# An antibody Fv against human Syntenin 1

Target, human Syntenin 1: GAMDPRTITMHKDSTGHVGFIFKNGKITSIVKDSSAARNGLLTEHNICEINGQNVIGLKDSQIADILSTSGTVVTITIMPAF

Starting antibody Fv: VH: EVQLQQSGAELVKPGASVKLSCTASGFTVSFLNMHWVKQRPEQGLEWIGRIGSATFQTRYDPKFQGKATITADTSSNSAYLQVSSLTSEDTAVYYCARERWGGPGFAYWGQGTSVTVSS VL: DIQMTQTTSSLSASLGDRVTISCRASQDLKHSLNWYQQKPDGTVKLLIYYTRNLQSGVPSRFSGSGSGTDYSLTISNLEQEDVATYFCQQESSAPLTFGGGTKLEIK

Predicted starting complex, target first:
Amino acid sequence: GAMDPRTITMHKDSTGHVGFIFKNGKITSIVKDSSAARNGLLTEHNICEINGQNVIGLKDSQIADILSTSGTVVTITIMPAF
Amino acid sequence: EVQLQQSGAELVKPGASVKLSCTASGFTVSFLNMHWVKQRPEQGLEWIGRIGSATFQTRYDPKFQGKATITADTSSNSAYLQVSSLTSEDTAVYYCARERWGGPGFAYWGQGTSVTVSS
Amino acid sequence: DIQMTQTTSSLSASLGDRVTISCRASQDLKHSLNWYQQKPDGTVKLLIYYTRNLQSGVPSRFSGSGSGTDYSLTISNLEQEDVATYFCQQESSAPLTFGGGTKLEIK
Repeated sequence: GAMDPRTITMHKDSTGHVGFIFKNGKITSIVKDSSAARNGLLTEHNICEINGQNVIGLKDSQIADILSTSGTVVTITIMPAF
Repeated sequence: EVQLQQSGAELVKPGASVKLSCTASGFTVSFLNMHWVKQRPEQGLEWIGRIGSATFQTRYDPKFQGKATITADTSSNSAYLQVSSLTSEDTAVYYCARERWGGPGFAYWGQGTSVTVSS
Repeated sequence: DIQMTQTTSSLSASLGDRVTISCRASQDLKHSLNWYQQKPDGTVKLLIYYTRNLQSGVPSRFSGSGSGTDYSLTISNLEQEDVATYFCQQESSAPLTFGGGTKLEIK
């Protein structure tokens, strides 16, 4: 079926995080009251792009590296993982 | 697999400085967002701060501002902790630790470096 | 700063017991609470992250629970290898802070 990609812009907090947990490129949890929560990031969605960089097929270590090296503003494109 | 290897034990005089190292084994991204944690004898764990190795942005617990300096060297895949103006309160084991790949929690820890400050 | 309190500093239990270690925060953590095990040799391992998520390689007899300011680590079917000190840690806001630890001994 049709997949609706979404792009969510978030800001890192005092811990350096935007507030989500992922495994195998899929978002599994949203941290309560985080930038991710306030901006509507969704669980059970695959991470497709981070700040315009394609991350499909990357290992979690590579995705984490991209997140850790980005500035305060993190823009993520996601797609349902049905 | 990420492994963190820390430098050896230090015996130092009050008023001196010490620089401790933490080297990631086999993975260049493994020290990104490296944390340092202090444990005094028979005491709990204290977070000192962190560094993002590619950005070199640091964040410290305010009580370690001016006392601790965290740096990194990507070419040697290492992070460093310098502790200055040593006193007996600085006698501790110092750990480096790395966050989980997919979110919170310090999933990888070095073996710890013992620093003893004695006159 | 968020203060973390583990009121039980040491605890003695028998093999096969179920033990619960408590951790209290000075403010709402919004589930950003982790648990660590420190063995007598100093080795530190992550057990539980974000209140209840089991870290890879950690036995399922470990579990976490809680919300708000009150959190717990439960160890079911206690084994000899569980002799250690257990620390909670908040990751809700910097500076990151740890509880004082609970030393677990097997009698």

The site spans a target loop at Ser14–His17, strands carrying Phe20–Phe22 and Ser29–Ile30, a loop at Val31–Asp33, and a helical stretch from Ser61 to Thr69. Antibody numbering is sequential along each chain. All structures and outcomes here are model predictions, and experiments might show otherwise.

## The CDR3 loops

Heavy-chain Arg100Ile is expected to reduce affinity. The arginine only grazes target Ile21 and Phe22, and the model cannot place the variant confidently, so contacts do not explain the loss.

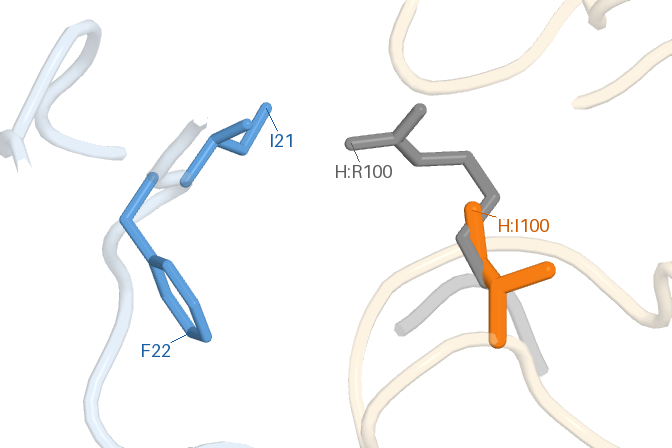
Heavy-chain Arg100Ile near target Ile21 and Phe22, with the old side chain gray, the new one orange and target residues blue. These views use one predicted model apiece and draw its polar contacts as dashes; a bond that most other predictions lack is treated as absent in the text.

With light-chain Leu96Val, predicted affinity decreases. Leucine just reaches target Thr15, and the shorter valine may fall short, though its placement is uncertain.

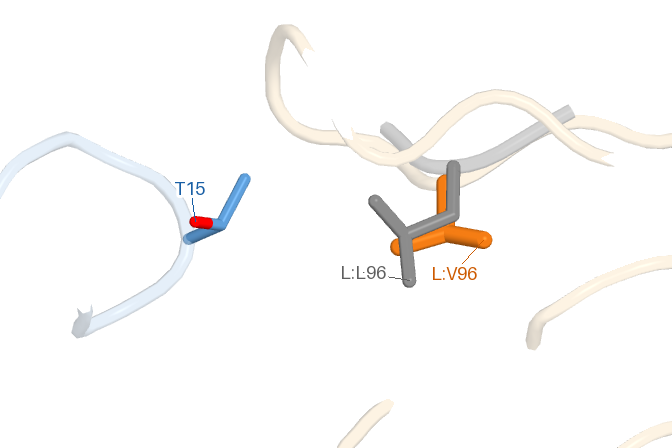
Light-chain Leu96Val beside target Thr15.

Heavy-chain Pro104Asp makes the design far less likely to bind, by the model. Proline rests against target Ile21. No reliable pose emerges for aspartate, but burying a charge against that hydrocarbon side chain is probably costly.

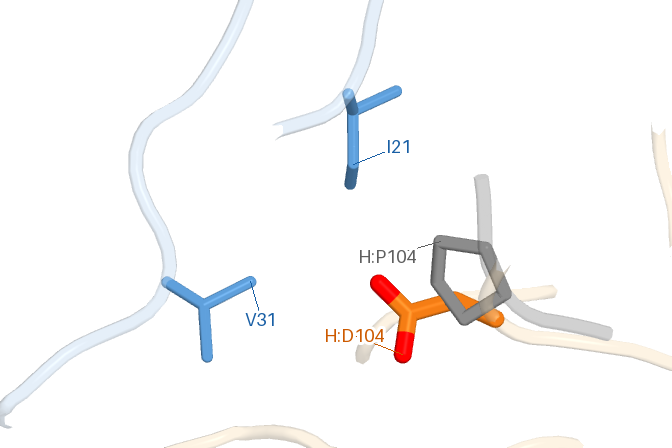
Heavy-chain Pro104Asp, laid onto the earlier pose, with target Ile21 and Val31.

## The helix and the flanking loops

Heavy-chain Val29Ile + Leu32Arg with light-chain Lys30Asp + Ser92Tyr sends computed binding sharply down. In the running best, still the starting design, Val29 sits against target Asp65, while Leu32 and Ser92 brush target Ser68 and Thr15, respectively. Lys30 forms a salt bridge with target Asp33, which an aspartate would plausibly repel. With four changes and no dependable pose, the blame cannot be assigned.

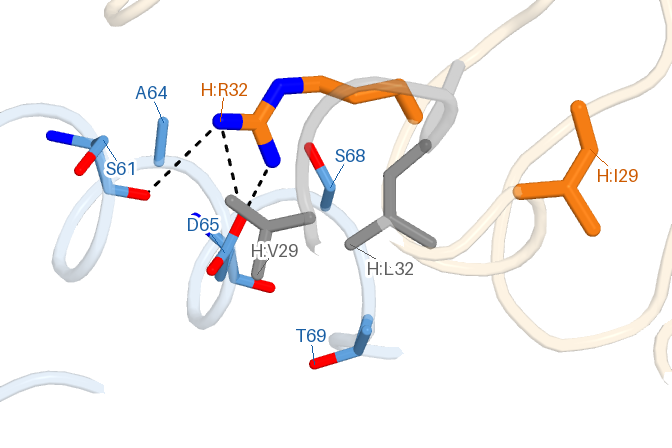
Heavy-chain Leu32Arg and Val29Ile near target Ala64, Asp65 and Ser68.

Heavy-chain Asn33Met with light-chain Tyr50Phe + Ser92Phe + Ser93Arg is expected to hurt badly. Tyr50 lies against target Ile21 and Val31 and hydrogen-bonds to the Lys32 backbone. Phenylalanine lacks the hydroxyl for that bond, one possible cause. The other three original residues touch the target only lightly, and the variant's pose is unresolved.

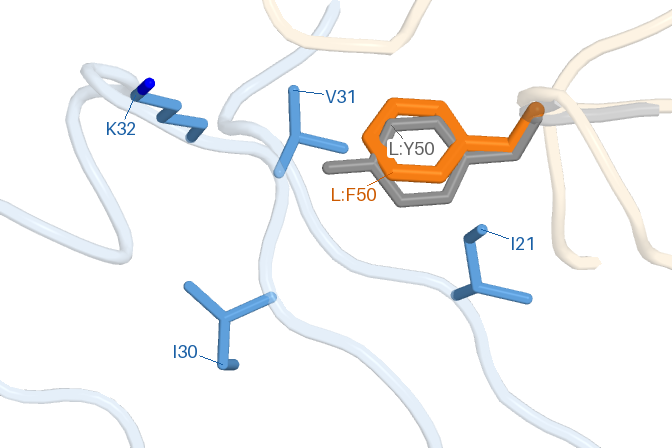
Light-chain Tyr50Phe, laid onto the earlier pose, with target Ile21, Val31 and Lys32.

For heavy-chain Asn33Tyr + Arg59Leu, computed binding goes down. Asn33 skims target Ser68, and Arg59 donates a hydrogen bond to the target's Ser14 backbone, which a leucine side chain cannot do. The new contacts are uncertain, and either change could be responsible.

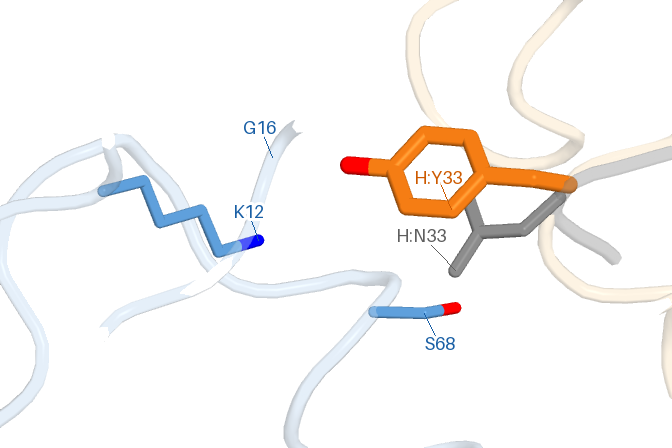
Heavy-chain Asn33Tyr near target Gly16 and Ser68.

Heavy-chain Leu32Tyr + Gly102Asn with light-chain Ser32His + Glu91Asn is expected to reduce affinity. Gly102 makes a backbone-to-backbone hydrogen bond with target Phe22, while the other three have only marginal contacts. Larger side chains may disturb the fit, but there is no trustworthy pose to check.

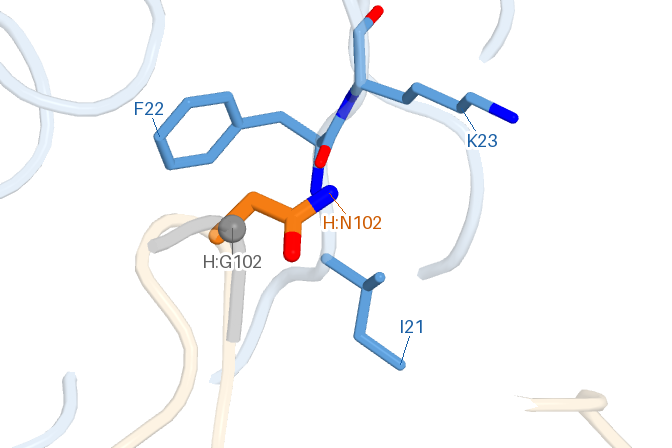
Heavy-chain Gly102Asn, laid onto the earlier pose, with target Ile21 and Phe22.

## Around Ile21, Phe22 and Val31

Heavy-chain Pro104Leu greatly increases predicted affinity and becomes the running best. Where proline presses on target Ile21, leucine lightly touches His17, Ile21 and Val31. Such faint contacts hardly explain so large a gain. Together with the aspartate result, it suggests that this spot suits a nonpolar side chain, and removing proline's ring may also let the loop relax.

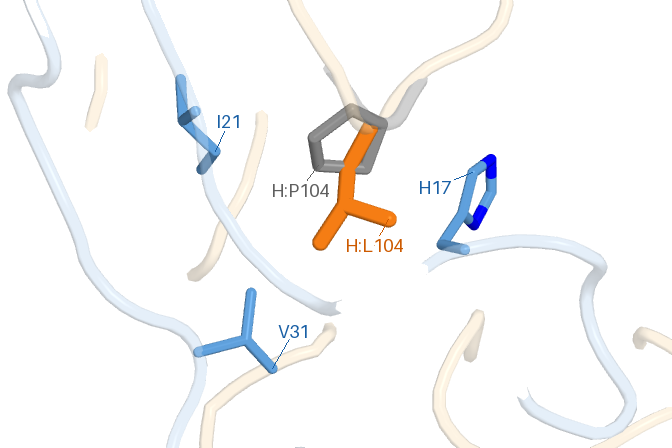
Heavy-chain Pro104Leu with target His17, Ile21 and Val31.

Heavy-chain Gly102Asn, now alone, makes the design much less likely to bind, by the model. The variant has no well-defined pose. Glycine's backbone bond to target Phe22 may depend on a loop shape or close approach that asparagine cannot match in these surroundings.

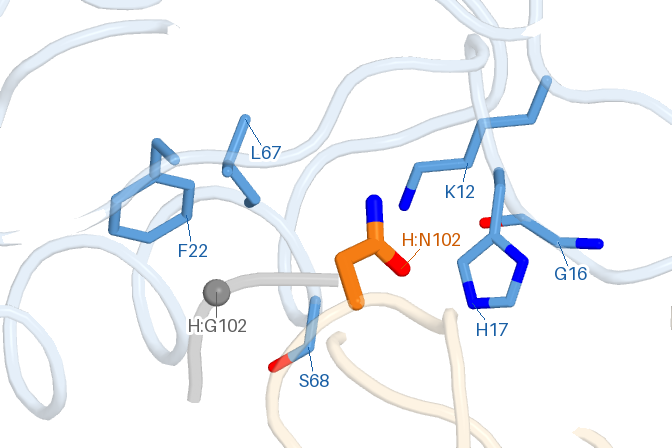
Heavy-chain Gly102Asn, laid onto the earlier pose, with target His17, Phe22 and Leu67.

Computed binding also goes steeply down with light-chain Ser32His alone. Serine has only glancing contact with target Val31. A histidine ring may be too bulky here, although the model gives no firm placement.

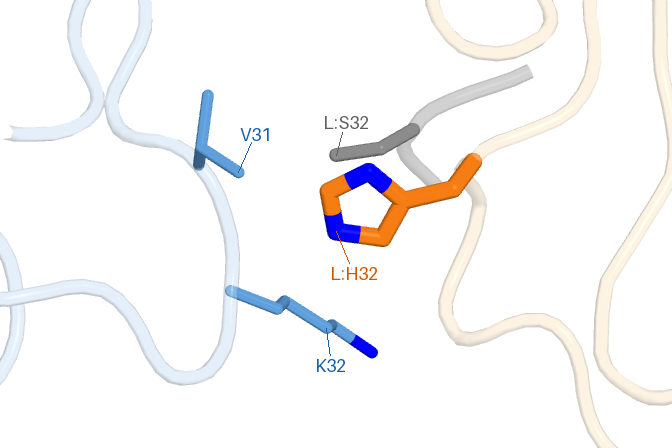
Light-chain Ser32His near target Val31 and Lys32.

## From Thr15 across to the helix

Light-chain Ser93Gly is expected to hurt. Both residues just skim target Ser14 and Thr15, so contacts offer no explanation. Glycine may leave the loop too flexible.

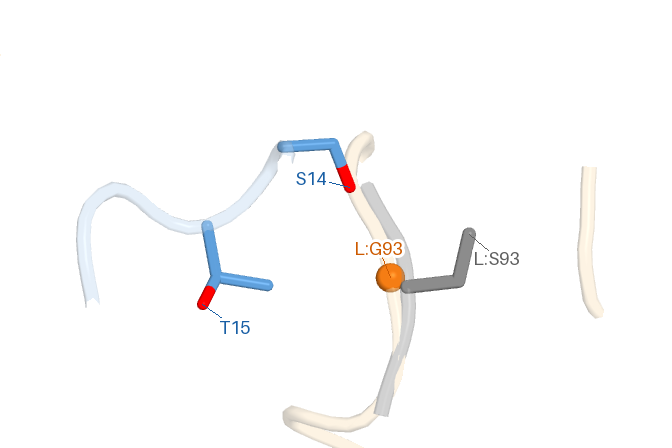
Light-chain Ser93Gly beside target Ser14 and Thr15.

Heavy-chain Phe31His + Leu32Arg + Gly102Asn with light-chain Leu96Trp is expected to enhance affinity, and all four changes enter the running best. Phe31 has no stable contact, whereas His31 lies against target Thr69 and makes a backbone hydrogen bond to Ser68. Leu32 only brushes the helix, but Arg32 rests on target Ala64, forms a salt bridge with Asp65 and hydrogen-bonds to Ser68. Asn102 trades glycine's bond with target Phe22 for one to the Phe20 backbone. Trp96 presses on target Thr15, which leucine hardly reaches.

The pose also shifts. Heavy-chain Asn33 gains a hydrogen bond to the target's Thr15 backbone, and Trp101 engages target His17 and Phe20. Heavy-chain Ala54 and Arg59 release target Thr69 and Ser14, respectively. No single change can take the credit, but the shift may explain why Asn102 is accommodated here although it is expected to hurt alone.

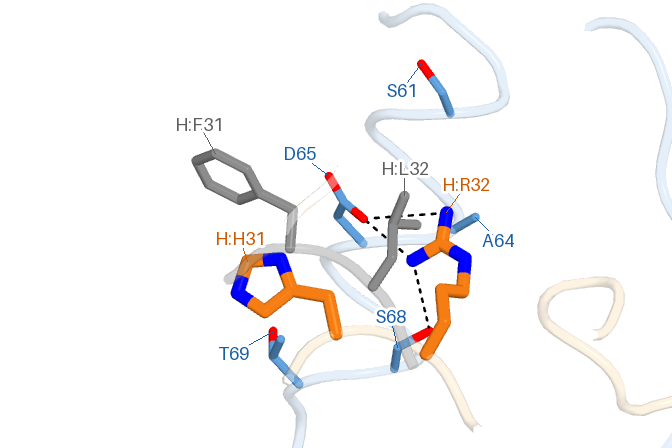
Heavy-chain Leu32Arg and Phe31His with target Ala64, Asp65, Ser68 and Thr69.

With heavy-chain Gly52Ile and light-chain Ala94Asp, predicted affinity increases, and both are carried forward. Ile52 packs against target Thr15, where glycine offers no side chain, while position 94 has no lasting contact before or after. Elsewhere in the heavy chain, Arg32 gains a bond to the target's Ser61 backbone, Asn102 settles against Phe22 and Leu104 against Val31. Trp101 gives up contacts with target His17, Phe20 and Leu67. Isoleucine covering the threonine's methyl group is a plausible contributor, but neither change is tested alone.

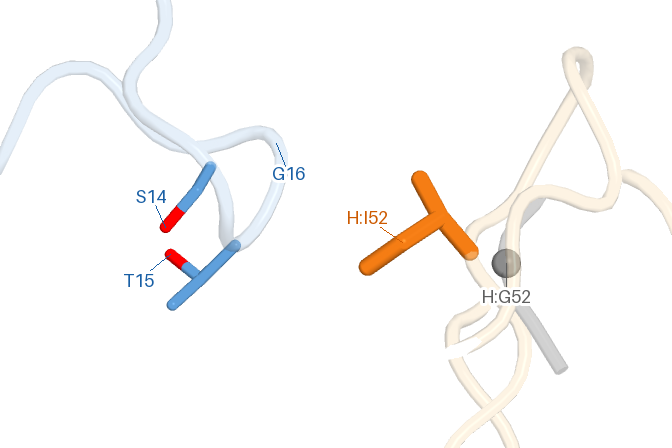
Heavy-chain Gly52Ile with target Ser14, Thr15 and Gly16.

## Along the helix

Heavy-chain Ser53Asn leaves predicted affinity essentially unchanged, and the running best keeps serine. Both small polar side chains merely graze target Ser68, consistent with a tolerant edge position.

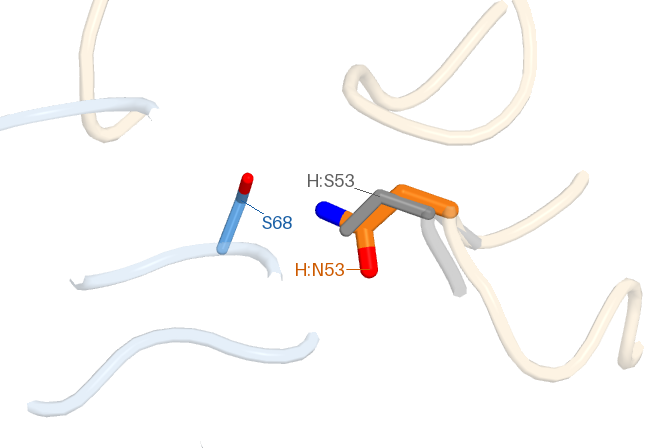
Heavy-chain Ser53Asn beside target Ser68.

Heavy-chain Arg32Val + Trp101Lys with light-chain His31Tyr + Tyr49Trp is expected to reduce affinity greatly. Val32 loses arginine's links to target Ser61 and Asp65. Lys101 forms its own salt bridge with Asp65 and still touches Ala64, but lacks tryptophan's contact with Ser61. Tyr31 leans more firmly on target Lys32 than histidine does, and Trp49, like tyrosine, covers Ile21. Light-chain Trp96 regains a hold on target Thr15, while heavy-chain Leu104 loses its hold on Val31. A replacement salt bridge apparently does not make up for the combined losses.

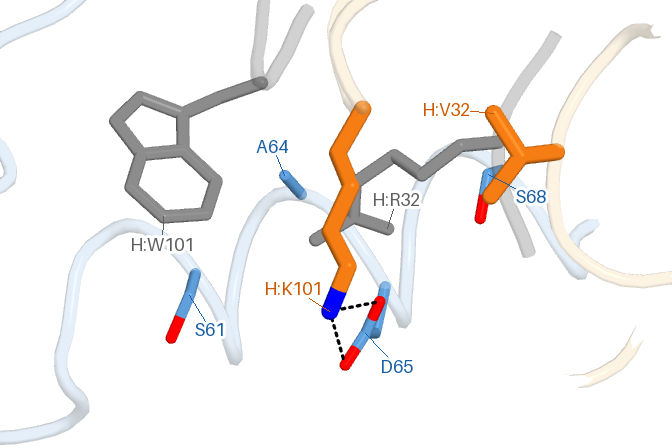
Heavy-chain Trp101Lys and Arg32Val with target Ser61, Ala64 and Asp65.

For heavy-chain Ala54Arg + Arg100Thr, computed binding goes down. Alanine only skims target Ser68, whereas Arg54 lies against Thr69 and hydrogen-bonds to its backbone. Thr100 loses arginine's faint contact with target Ile21. Heavy-chain Trp101 regains target Phe20 and Leu67, and Arg32 swaps its Ser61 bond for one to Ser68. However, heavy-chain His31 and Asn33 lose their bonds to target Ser68 and His17, respectively, which may outweigh the gains.

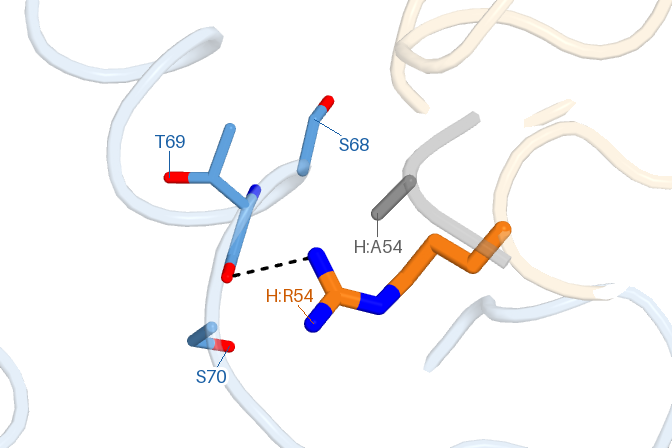
Heavy-chain Ala54Arg with target Ser68, Thr69 and Ser70.

## What this target wants

The overall best design carries heavy-chain Phe31His + Leu32Arg + Gly52Ile + Gly102Asn + Pro104Leu and light-chain Ala94Asp + Leu96Trp. By the model, it is far more likely to bind than the start, and its interface is predicted confidently.

Final design: VH: EVQLQQSGAELVKPGASVKLSCTASGFTVSHRNMHWVKQRPEQGLEWIGRIISATFQTRYDPKFQGKATITADTSSNSAYLQVSSLTSEDTAVYYCARERWNGLGFAYWGQGTSVTVSS VL: DIQMTQTTSSLSASLGDRVTISCRASQDLKHSLNWYQQKPDGTVKLLIYYTRNLQSGVPSRFSGSGSGTDYSLTISNLEQEDVATYFCQQESSDPWTFGGGTKLEIK

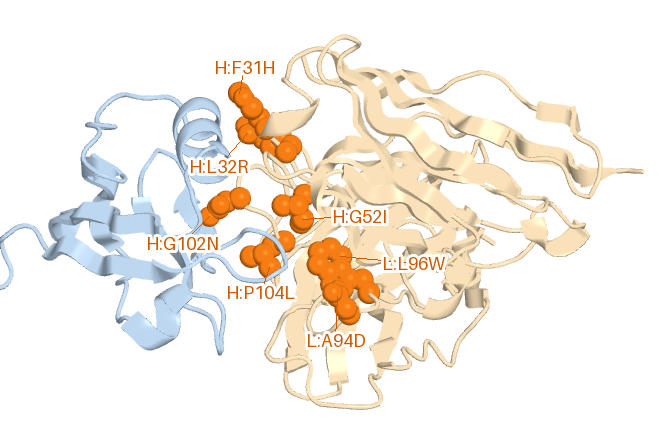
The whole final complex, with the target pale blue, the binder pale orange and side chains that differ from the start as orange spheres.

The predictions favor nonpolar cover for target Ile21 and Val31, supplied by heavy-chain Leu104 and light-chain Tyr49 and Tyr50. Leu104 is the only gain traced to a single change. Along the helix, they favor heavy-chain Arg32 as a positive partner for target Asp65, Trp101 as a broad ring over Ser61 and Ala64, and His31 beside Ser68 and Thr69.

In the favored design, heavy-chain Ile52 and Arg50 pack against target Thr15, and the polar Asn33 and Glu99 hydrogen-bond to target His17. Light-chain Lys30 pairs its positive charge with target Asp33, and Tyr50 bonds to the Lys32 backbone. Heavy-chain Asn102 binds the target's Phe20 backbone, but is favored only alongside its accompanying changes.

The predictions argue against aspartate at heavy-chain 104, histidine at light-chain 32, glycine at light-chain 93 and valine at light-chain 96. They also favor keeping heavy-chain Arg100, since both designs that replace it lose predicted affinity despite its slight contact with the target.